# Side-chain swaps in a nanobody designed against a HEAT repeat protein

The target was a HEAT repeat domain-containing protein from Catellatospora, possibly a single domain of it. Its site was largely helical, combining nonpolar and aromatic side chains with charged ones, notably arginines. The binder was a 116-residue nanobody (VHH), numbered sequentially rather than by an antibody scheme.

Target sequence: MAGYRRVLEARDPTVPADRLAELAVDDVRPVRIYVARHPRTEGATLARLMADEDELVRWNALLNPNTPAHALAELAADEEQKHGVKWSTSLHIIARHPNADPELRTHLLAAGWVCCTDR

Starting nanobody: EVQLVESGGGLVQAGGSLRLSCAASGSISSVLEIGWYRQAPGKQRVVVASIFIDGFISYSNSVKGRFTISRDNAKNTVYLQMNSLKPEDTAVYYCWLDDGYGNDYWGQGTQVTVSS

Here is the predicted structure of the unmutated complex.
């Protein structure tokens, strides 16, 4: 019951970044998912959410344009180690992410498993 | 890709009831949020009621106690029972779904008109 108020708060476009950081550790999964998605969530918070136990939290943090380069690099290395060079949607997103390091982006695009179309 | 089809709208006198249905073309059991928005003439589309992935249900303050959202996962259908309708409830009602992966899906809308 209390969790739905915090979900509505995490969806509010005007919620301050400090409050989003507090909500990022909420035990209610939808709260953390909406924090990961929020345009005001700061990079340090997003880096932590990239390691969240919940797949949707991690996914929404990955899509957030504020997610910092080091978090993207860590996920990319982990994905390549776990899955080899097979096609990966996460690596496709990282290759197109505004904060991806240019060297990482060039590596992913040259490997050929991140393409211009979704598969 | 999910298609959403609303039904059950219509004209009703104040104090009356309507039940809206929304049939989804795919599974709704694991989506982040599914529910209803409405858009009154000249107004922004606003949330009415939602069911979240963890089973939480949220209502806007203007409909609490009068509207009930529910779902049938086996039929991939969500419902909105609207009781004690007021002229202020007049709007196009949209079924809406957020899959949690960054995709939003909207129905075409169904008109609800509440006469005084």
């Amino acid at each position: 019951m209390a969790g739905y108020r915090r979900v509505l708060e995490a969806r509010d476009p005007t919620v301050p970044a400090d409050r989003l950081a507090e909500l990022a550790v909420d035990d209610v999964r939808p709260v953390r998912i909406y924090v990961a998605r929020h345009p005001r969530t700061e990079g340090a918070t997003l880096a932590r959410l990239m390691a969240d136990e919940d797949e949707l939290v991690r996914w929404n943090a990955l899509l957030n344009p504020n997610t910092p380069a080091h978090a993207l690099a860590e996920l990319a290395a982990d994905e390549e180690q776990k899955h080899g060079v097979k096609w990966s949607t996460s690596l496709h997103i990282i290759a197109r992410h505004p904060n991806a390091d240019p060297e990482l982006r060039t590596h992913l695009l040259a490997a050929g498993w991140v393409c211009c179309t979704d598969r | 890709e999910v298609q959403l089809v609303e039904s059950g709208g219509g004209l009703v006198q104040a104090g009356g009831s309507l039940r809206l249905s929304c049939a989804a073309s795919g599974s709704i059991s694991s989506v982040l949020e599914i529910g209803w928005y409405r858009q009154a003439p000249g107004k922004q589309r606003v949330v009415v009621a939602s069911i979240f992935i963890d089973g939480f249900i949220s209502y806007s303050n203007s409909v609490k106690g009068r509207f009930t959202i529910s779902r049938d996962n086996a039929k991939n259908t969500v419902y909105l029972q609207m009781n004690s309708l007021k002229p202020e409830d007049t709007a196009v009602y949209y079924c809406w779904l957020d899959d949690g992966y960054g995709n939003d899906y909207w129905g075409q809308g169904t008109q609800v008109t509440v006469s005084s």

Nothing was measured experimentally; all structures and binding effects were computational predictions.

In the starting model, the binder's CDR1 lay against target Ile33 and Tyr34 and formed a salt bridge from Glu33 to target Arg11. CDR2 touched target Val7, Arg29, Pro30 and Tyr34, while CDR3 reached Arg37 and the stretch from Glu55 to Asn60. Each mutant was compared with its parent sequence, the best design up to that point.

## 1. L32Y

The L32Y swap in CDR1 weakened predicted binding. The binder's Leu32 had packed against target Ile33 and Tyr34, whereas the tyrosine mutant could not be placed with confidence. A rigid, hydroxyl-bearing ring may have fitted this nonpolar patch poorly.

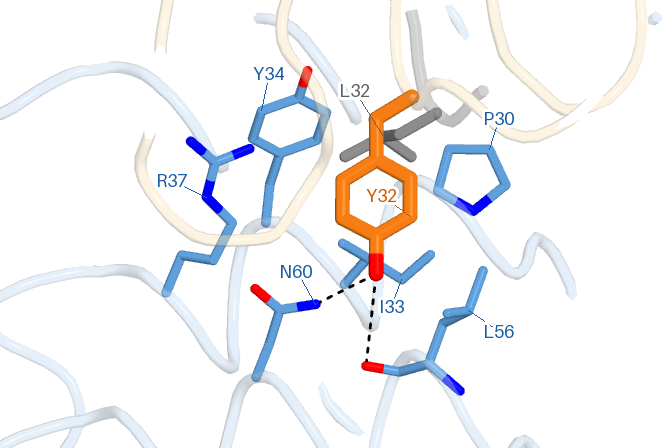
L32Y near target Ile33 and Tyr34, with the old side chain gray, the new one orange and target residues blue. The close-ups each come from a single predicted structure, whose polar contacts are dashed; the text goes by what most predictions agree on, which may be fewer bonds.

## 2. G100L

G100L, in CDR3, ranked worse than the parent sequence. The binder's Gly100 had hydrogen-bonded through its backbone to target Asn60, but no reliable complex emerged with leucine. Such a close backbone approach may leave little room for a side chain.

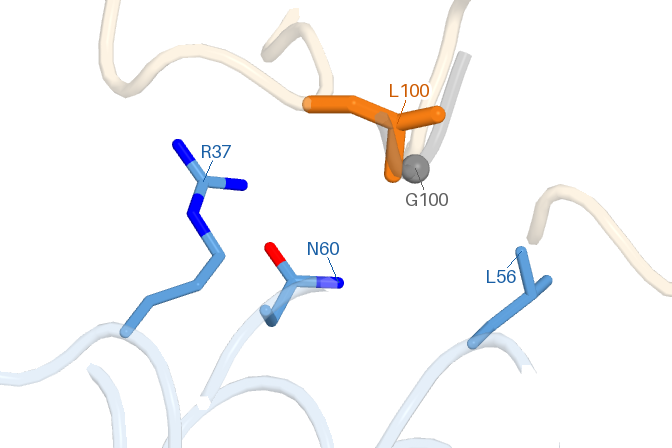
G100L beside target Arg37, Leu56 and Asn60.

## 3. L32N

By the model, the L32N mutant was less likely to bind, and its position on the target was uncertain. Asparagine is close to leucine in size but polar, so it probably could not replace the hydrophobic packing on target Ile33 and Tyr34.

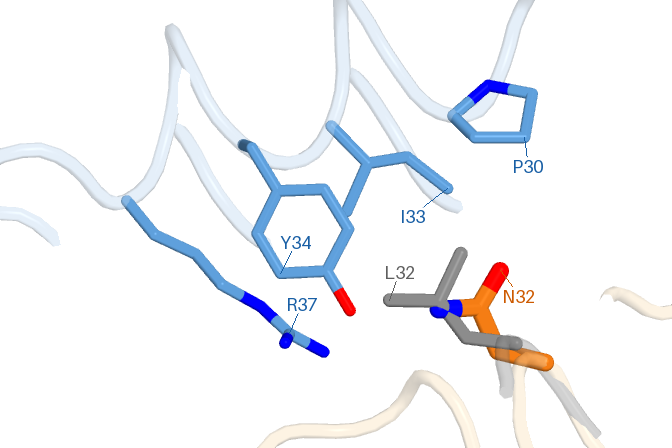
L32N with target Pro30, Ile33, Tyr34 and Arg37.

## 4. Y101M

Y101M, in CDR3, ranked about level with the parent sequence, which was retained. Methionine kept tyrosine's packing and backbone hydrogen bond with target Trp59, but lost the hydrogen bond to Glu55 and the packing on Leu56. Elsewhere, binder Phe56 gained contact with target Gly3. The Trp59 interactions may therefore have mattered more than the tyrosine hydroxyl.

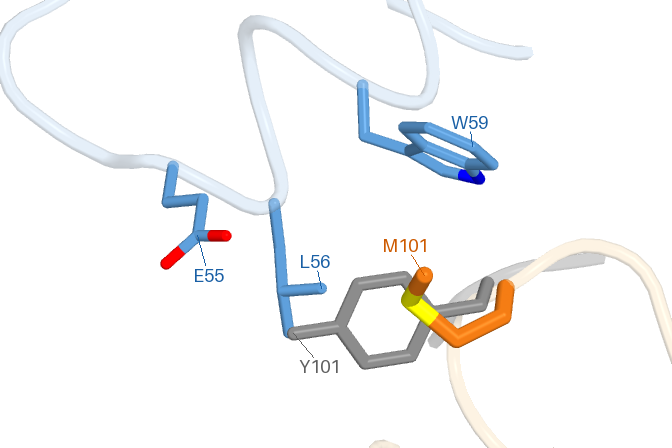
Y101M beside target Glu55, Leu56 and Trp59.

## 5. G100T

The G100T swap was inferior by the score. No dependable binding geometry replaced the one in which glycine bonded to target Asn60. Threonine is small, but branches next to the backbone and may have restricted the loop's shape.

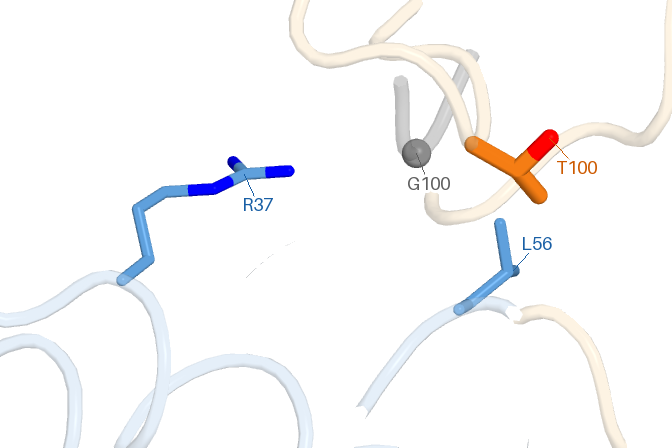
G100T laid onto the parent's pose, near target Arg37 and Leu56.

## 6. L32K

Predicted binding was weaker with L32K, and the model settled on no clear arrangement. Lysine would bring a positive charge to where leucine had covered target Ile33 and Tyr34, presumably an unfavorable place to bury one.

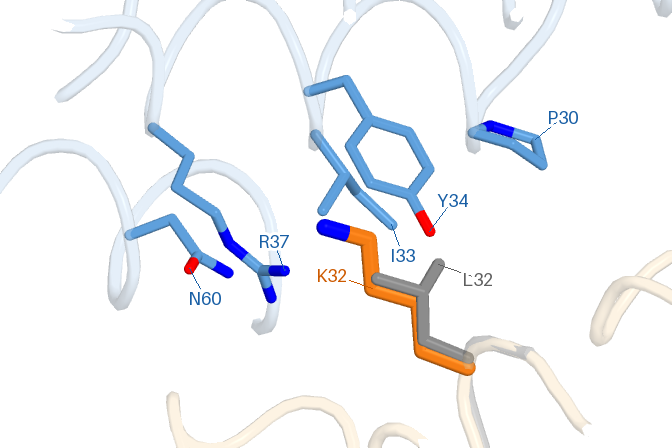
L32K superimposed on the parent's pose, with target Ile33, Tyr34 and Arg37.

## 7. I53W

The I53W mutant, altered in CDR2, ranked worse. Isoleucine had rested against target Arg29, while the tryptophan complex was too uncertain to interpret. Indole rings often stack on arginine, but this one may have been too bulky.

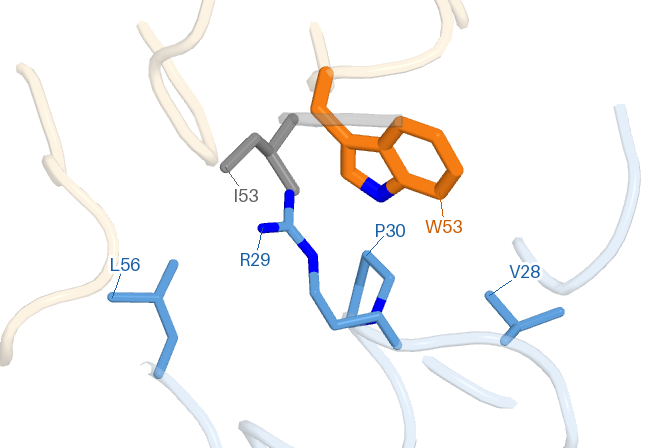
I53W near target Val28, Arg29 and Pro30.

## 8. L32W

L32W made binding less likely, according to the model. Leucine's packing on target Ile33 and Tyr34 gave way to an unresolved placement. As tryptophan is also hydrophobic, shape and size seemed to matter alongside nonpolar character.

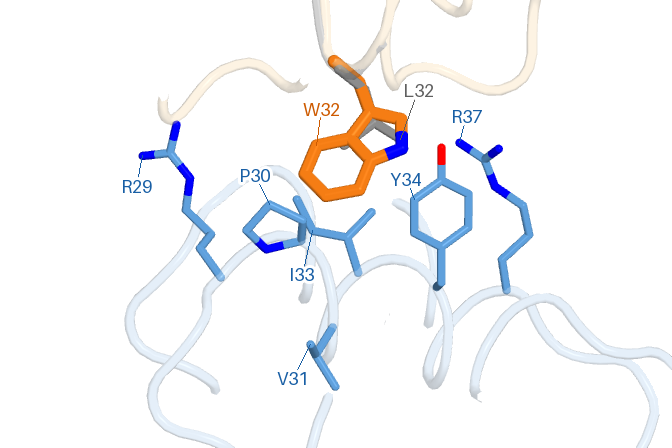
L32W overlaid on the parent's pose, with target Pro30, Ile33 and Tyr34.

## 9. G100Y

With G100Y, the nanobody was inferior by the score and could not be docked convincingly. A large ring plausibly obstructed the approach that had let the binder's backbone reach target Asn60.

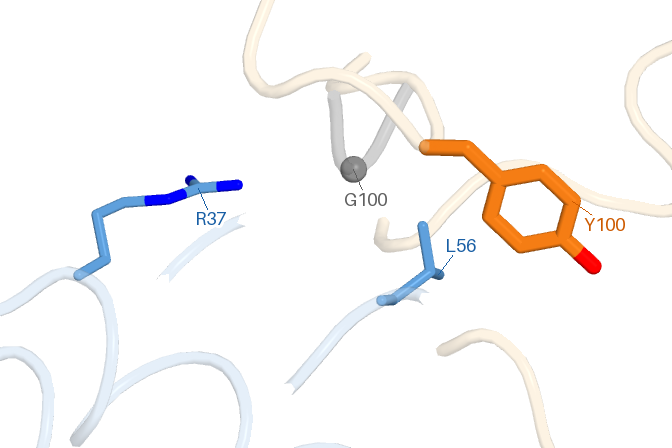
G100Y laid onto the parent's pose, beside target Arg37 and Leu56.

## 10. G100D

G100D weakened predicted binding. Aspartate might in principle have paired with nearby target Arg37, yet no trustworthy complex preserved glycine's bond to Asn60. Varied side chains had now fared alike here, suggesting a need for glycine's smallness or flexibility.

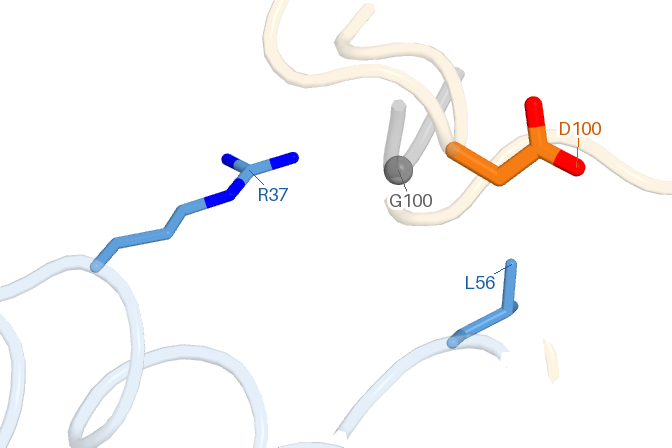
G100D with target Arg37 and Leu56.

## 11. L32R

The L32R swap ranked below the parent sequence, again with an uncertain placement. Arginine, long and charged, was probably a poor substitute for leucine against target Ile33 and Tyr34, particularly with the like charge of target Arg37 nearby.

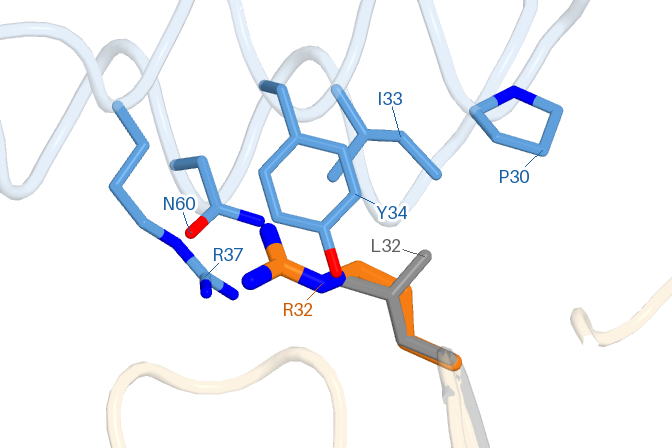
L32R superimposed on the parent's pose, near target Ile33, Tyr34 and Arg37.

## 12. I53L

I53L strengthened predicted binding, and this mutant became the parent sequence. Leucine packed on target Arg29 just as isoleucine had, so the contacts did not explain the gain. Moving the branch away from the backbone may have eased the fit without adding tryptophan's bulk.

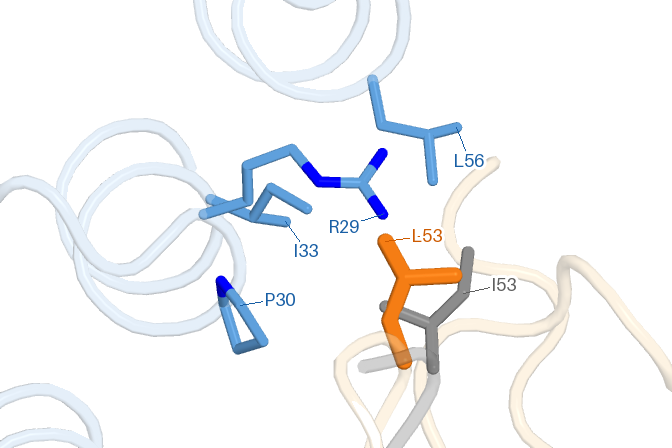
I53L with target Arg29, Pro30 and Ile33.

## 13. D54R

The D54R swap in CDR2 was inferior by the score. In the new parent, binder Asp54 formed a salt bridge with target Arg29 and packed on Pro30; arginine merely grazed Arg29. Repulsion between the positive side chains was a plausible cause.

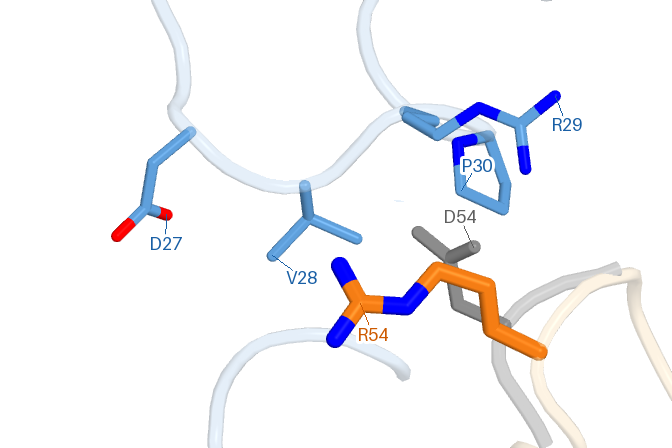
D54R beside target Asp27, Val28, Arg29 and Pro30.

## 14. D54Q

The model judged D54Q more likely to bind, and the swap was carried forward with I53L. Glutamine gave up the salt bridge, but hydrogen-bonded to the backbone of target Arg29 and packed on both Arg29 and Pro30. Binder Phe56 also gained contact with target Pro30, and binder Ser58 with target Leu8. A neutral amide, longer than aspartate, apparently reached the backbone without arginine's charge penalty.

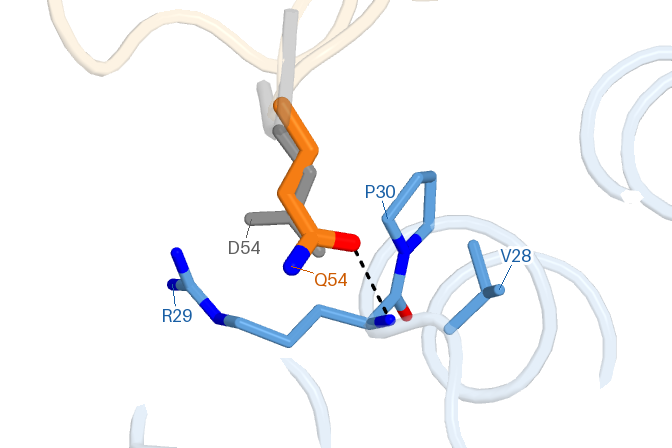
D54Q near target Val28, Arg29 and Pro30.

## 15. F52W

Predicted binding weakened with F52W, in CDR2. Phenylalanine had packed on target Val7, Leu8, Arg11 and Tyr34. Tryptophan lost Arg11 but added Tyr4, Pro30 and a hydrogen bond to Tyr34. Meanwhile, binder Phe56 lost target Tyr4 and Pro30, and binder Ser58 shifted from target Leu8 to Tyr4. The larger ring may have made its new contacts at its neighbors' expense.

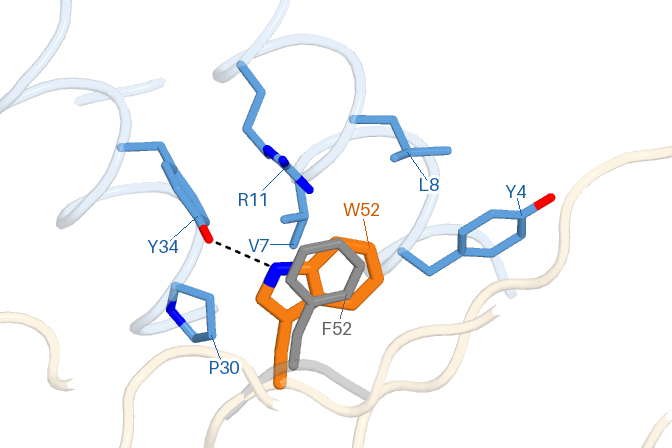
F52W among target Tyr4, Val7, Leu8, Arg11, Pro30 and Tyr34.

## 16. G100D

Repeated in the parent carrying I53L and D54Q, G100D ranked far worse. Glycine's backbone bond to target Asn60 again gave way to an unreliable model. The CDR2 swaps evidently had not made aspartate acceptable in CDR3.

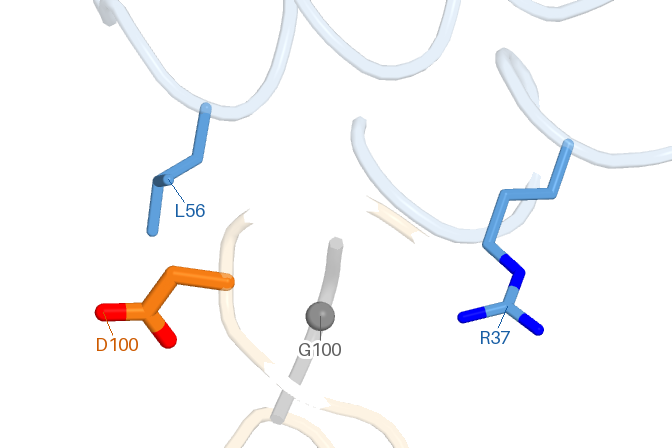
G100D in the updated parent, with target Arg37 and Leu56.

## 17. D98G

D98G, in CDR3, left the nanobody far less likely to bind, by the model. It removed the carboxylate that had formed a salt bridge with target Arg37, and no credible complex remained. That pairing probably anchored the loop, although added flexibility could also have contributed.

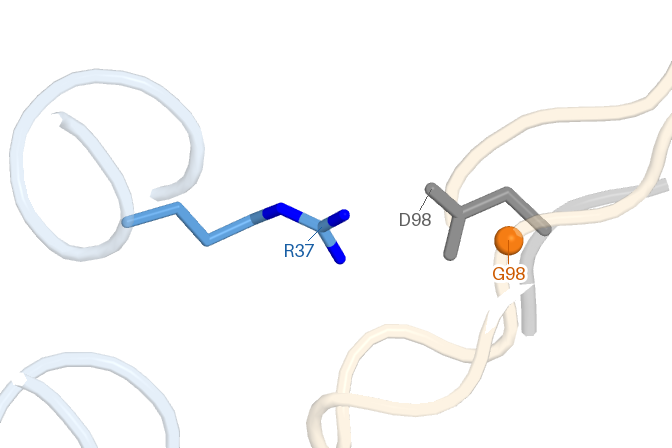
D98G beside target Arg37.

## 18. F56I

The F56I mutant, altered in CDR2, was superior by the score and became the parent sequence. Phenylalanine had touched target Gly3, Tyr4, Val28 and Pro30; isoleucine kept only Tyr4. Binder Phe52 gained target Pro30, while Gln54 lost it, and binder Phe52 and Ser58 both lost target Leu8. The smaller side chain may have let CDR2 settle better, though the contacts offered no clear explanation.

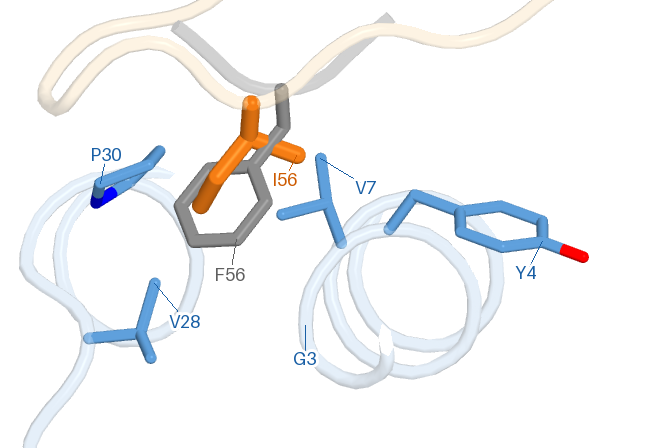
F56I with target Gly3, Tyr4, Val7, Val28 and Pro30.

## The resulting design

The best design combined I53L, D54Q and F56I, all in CDR2. It ranked far better than the starting nanobody, and its interface was predicted with confidence.

Final nanobody: EVQLVESGGGLVQAGGSLRLSCAASGSISSVLEIGWYRQAPGKQRVVVASIFLQGIISYSNSVKGRFTISRDNAKNTVYLQMNSLKPEDTAVYYCWLDDGYGNDYWGQGTQVTVSS

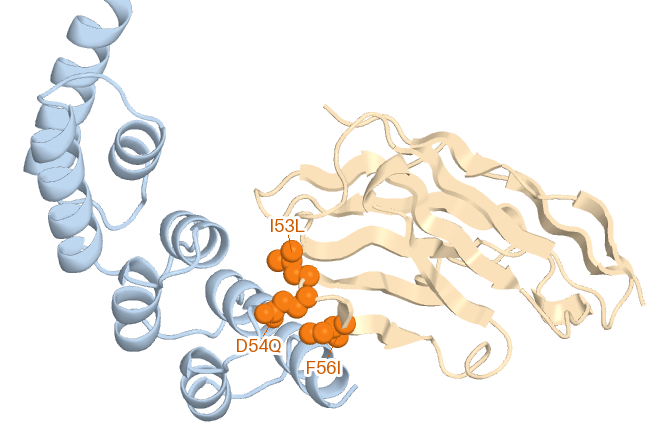
The whole final complex, with the target pale blue, the binder pale orange and side chains differing from the start as orange spheres.

## What the target wanted from a binder

The predictions favored a compact aliphatic side chain at binder position 32, where leucine finally covered target Pro30, Ile33 and Tyr34. In CDR3, they favored Asp98 opposite target Arg37 and Gly100 for the backbone bond to target Asn60. Position 101 accepted tyrosine or methionine against target Trp59. Binder Glu33 retained its bonds to target Arg11 and Tyr34, but was never varied.

In CDR2, moderate size was preferred: Phe52 against target Val7, Pro30 and Tyr34, Leu53 ultimately against target Pro30, and Ile56 against target Tyr4. Position 54 did best with a neutral amide bonded to the backbone of target Arg29.

The predictions argued against aromatic, polar or positive side chains at binder position 32, any tested replacement of Gly100, loss of the acid at 98, tryptophan at 52 or 53, and arginine at 54. Overall, they appeared to favor a good fit over more extensive contact.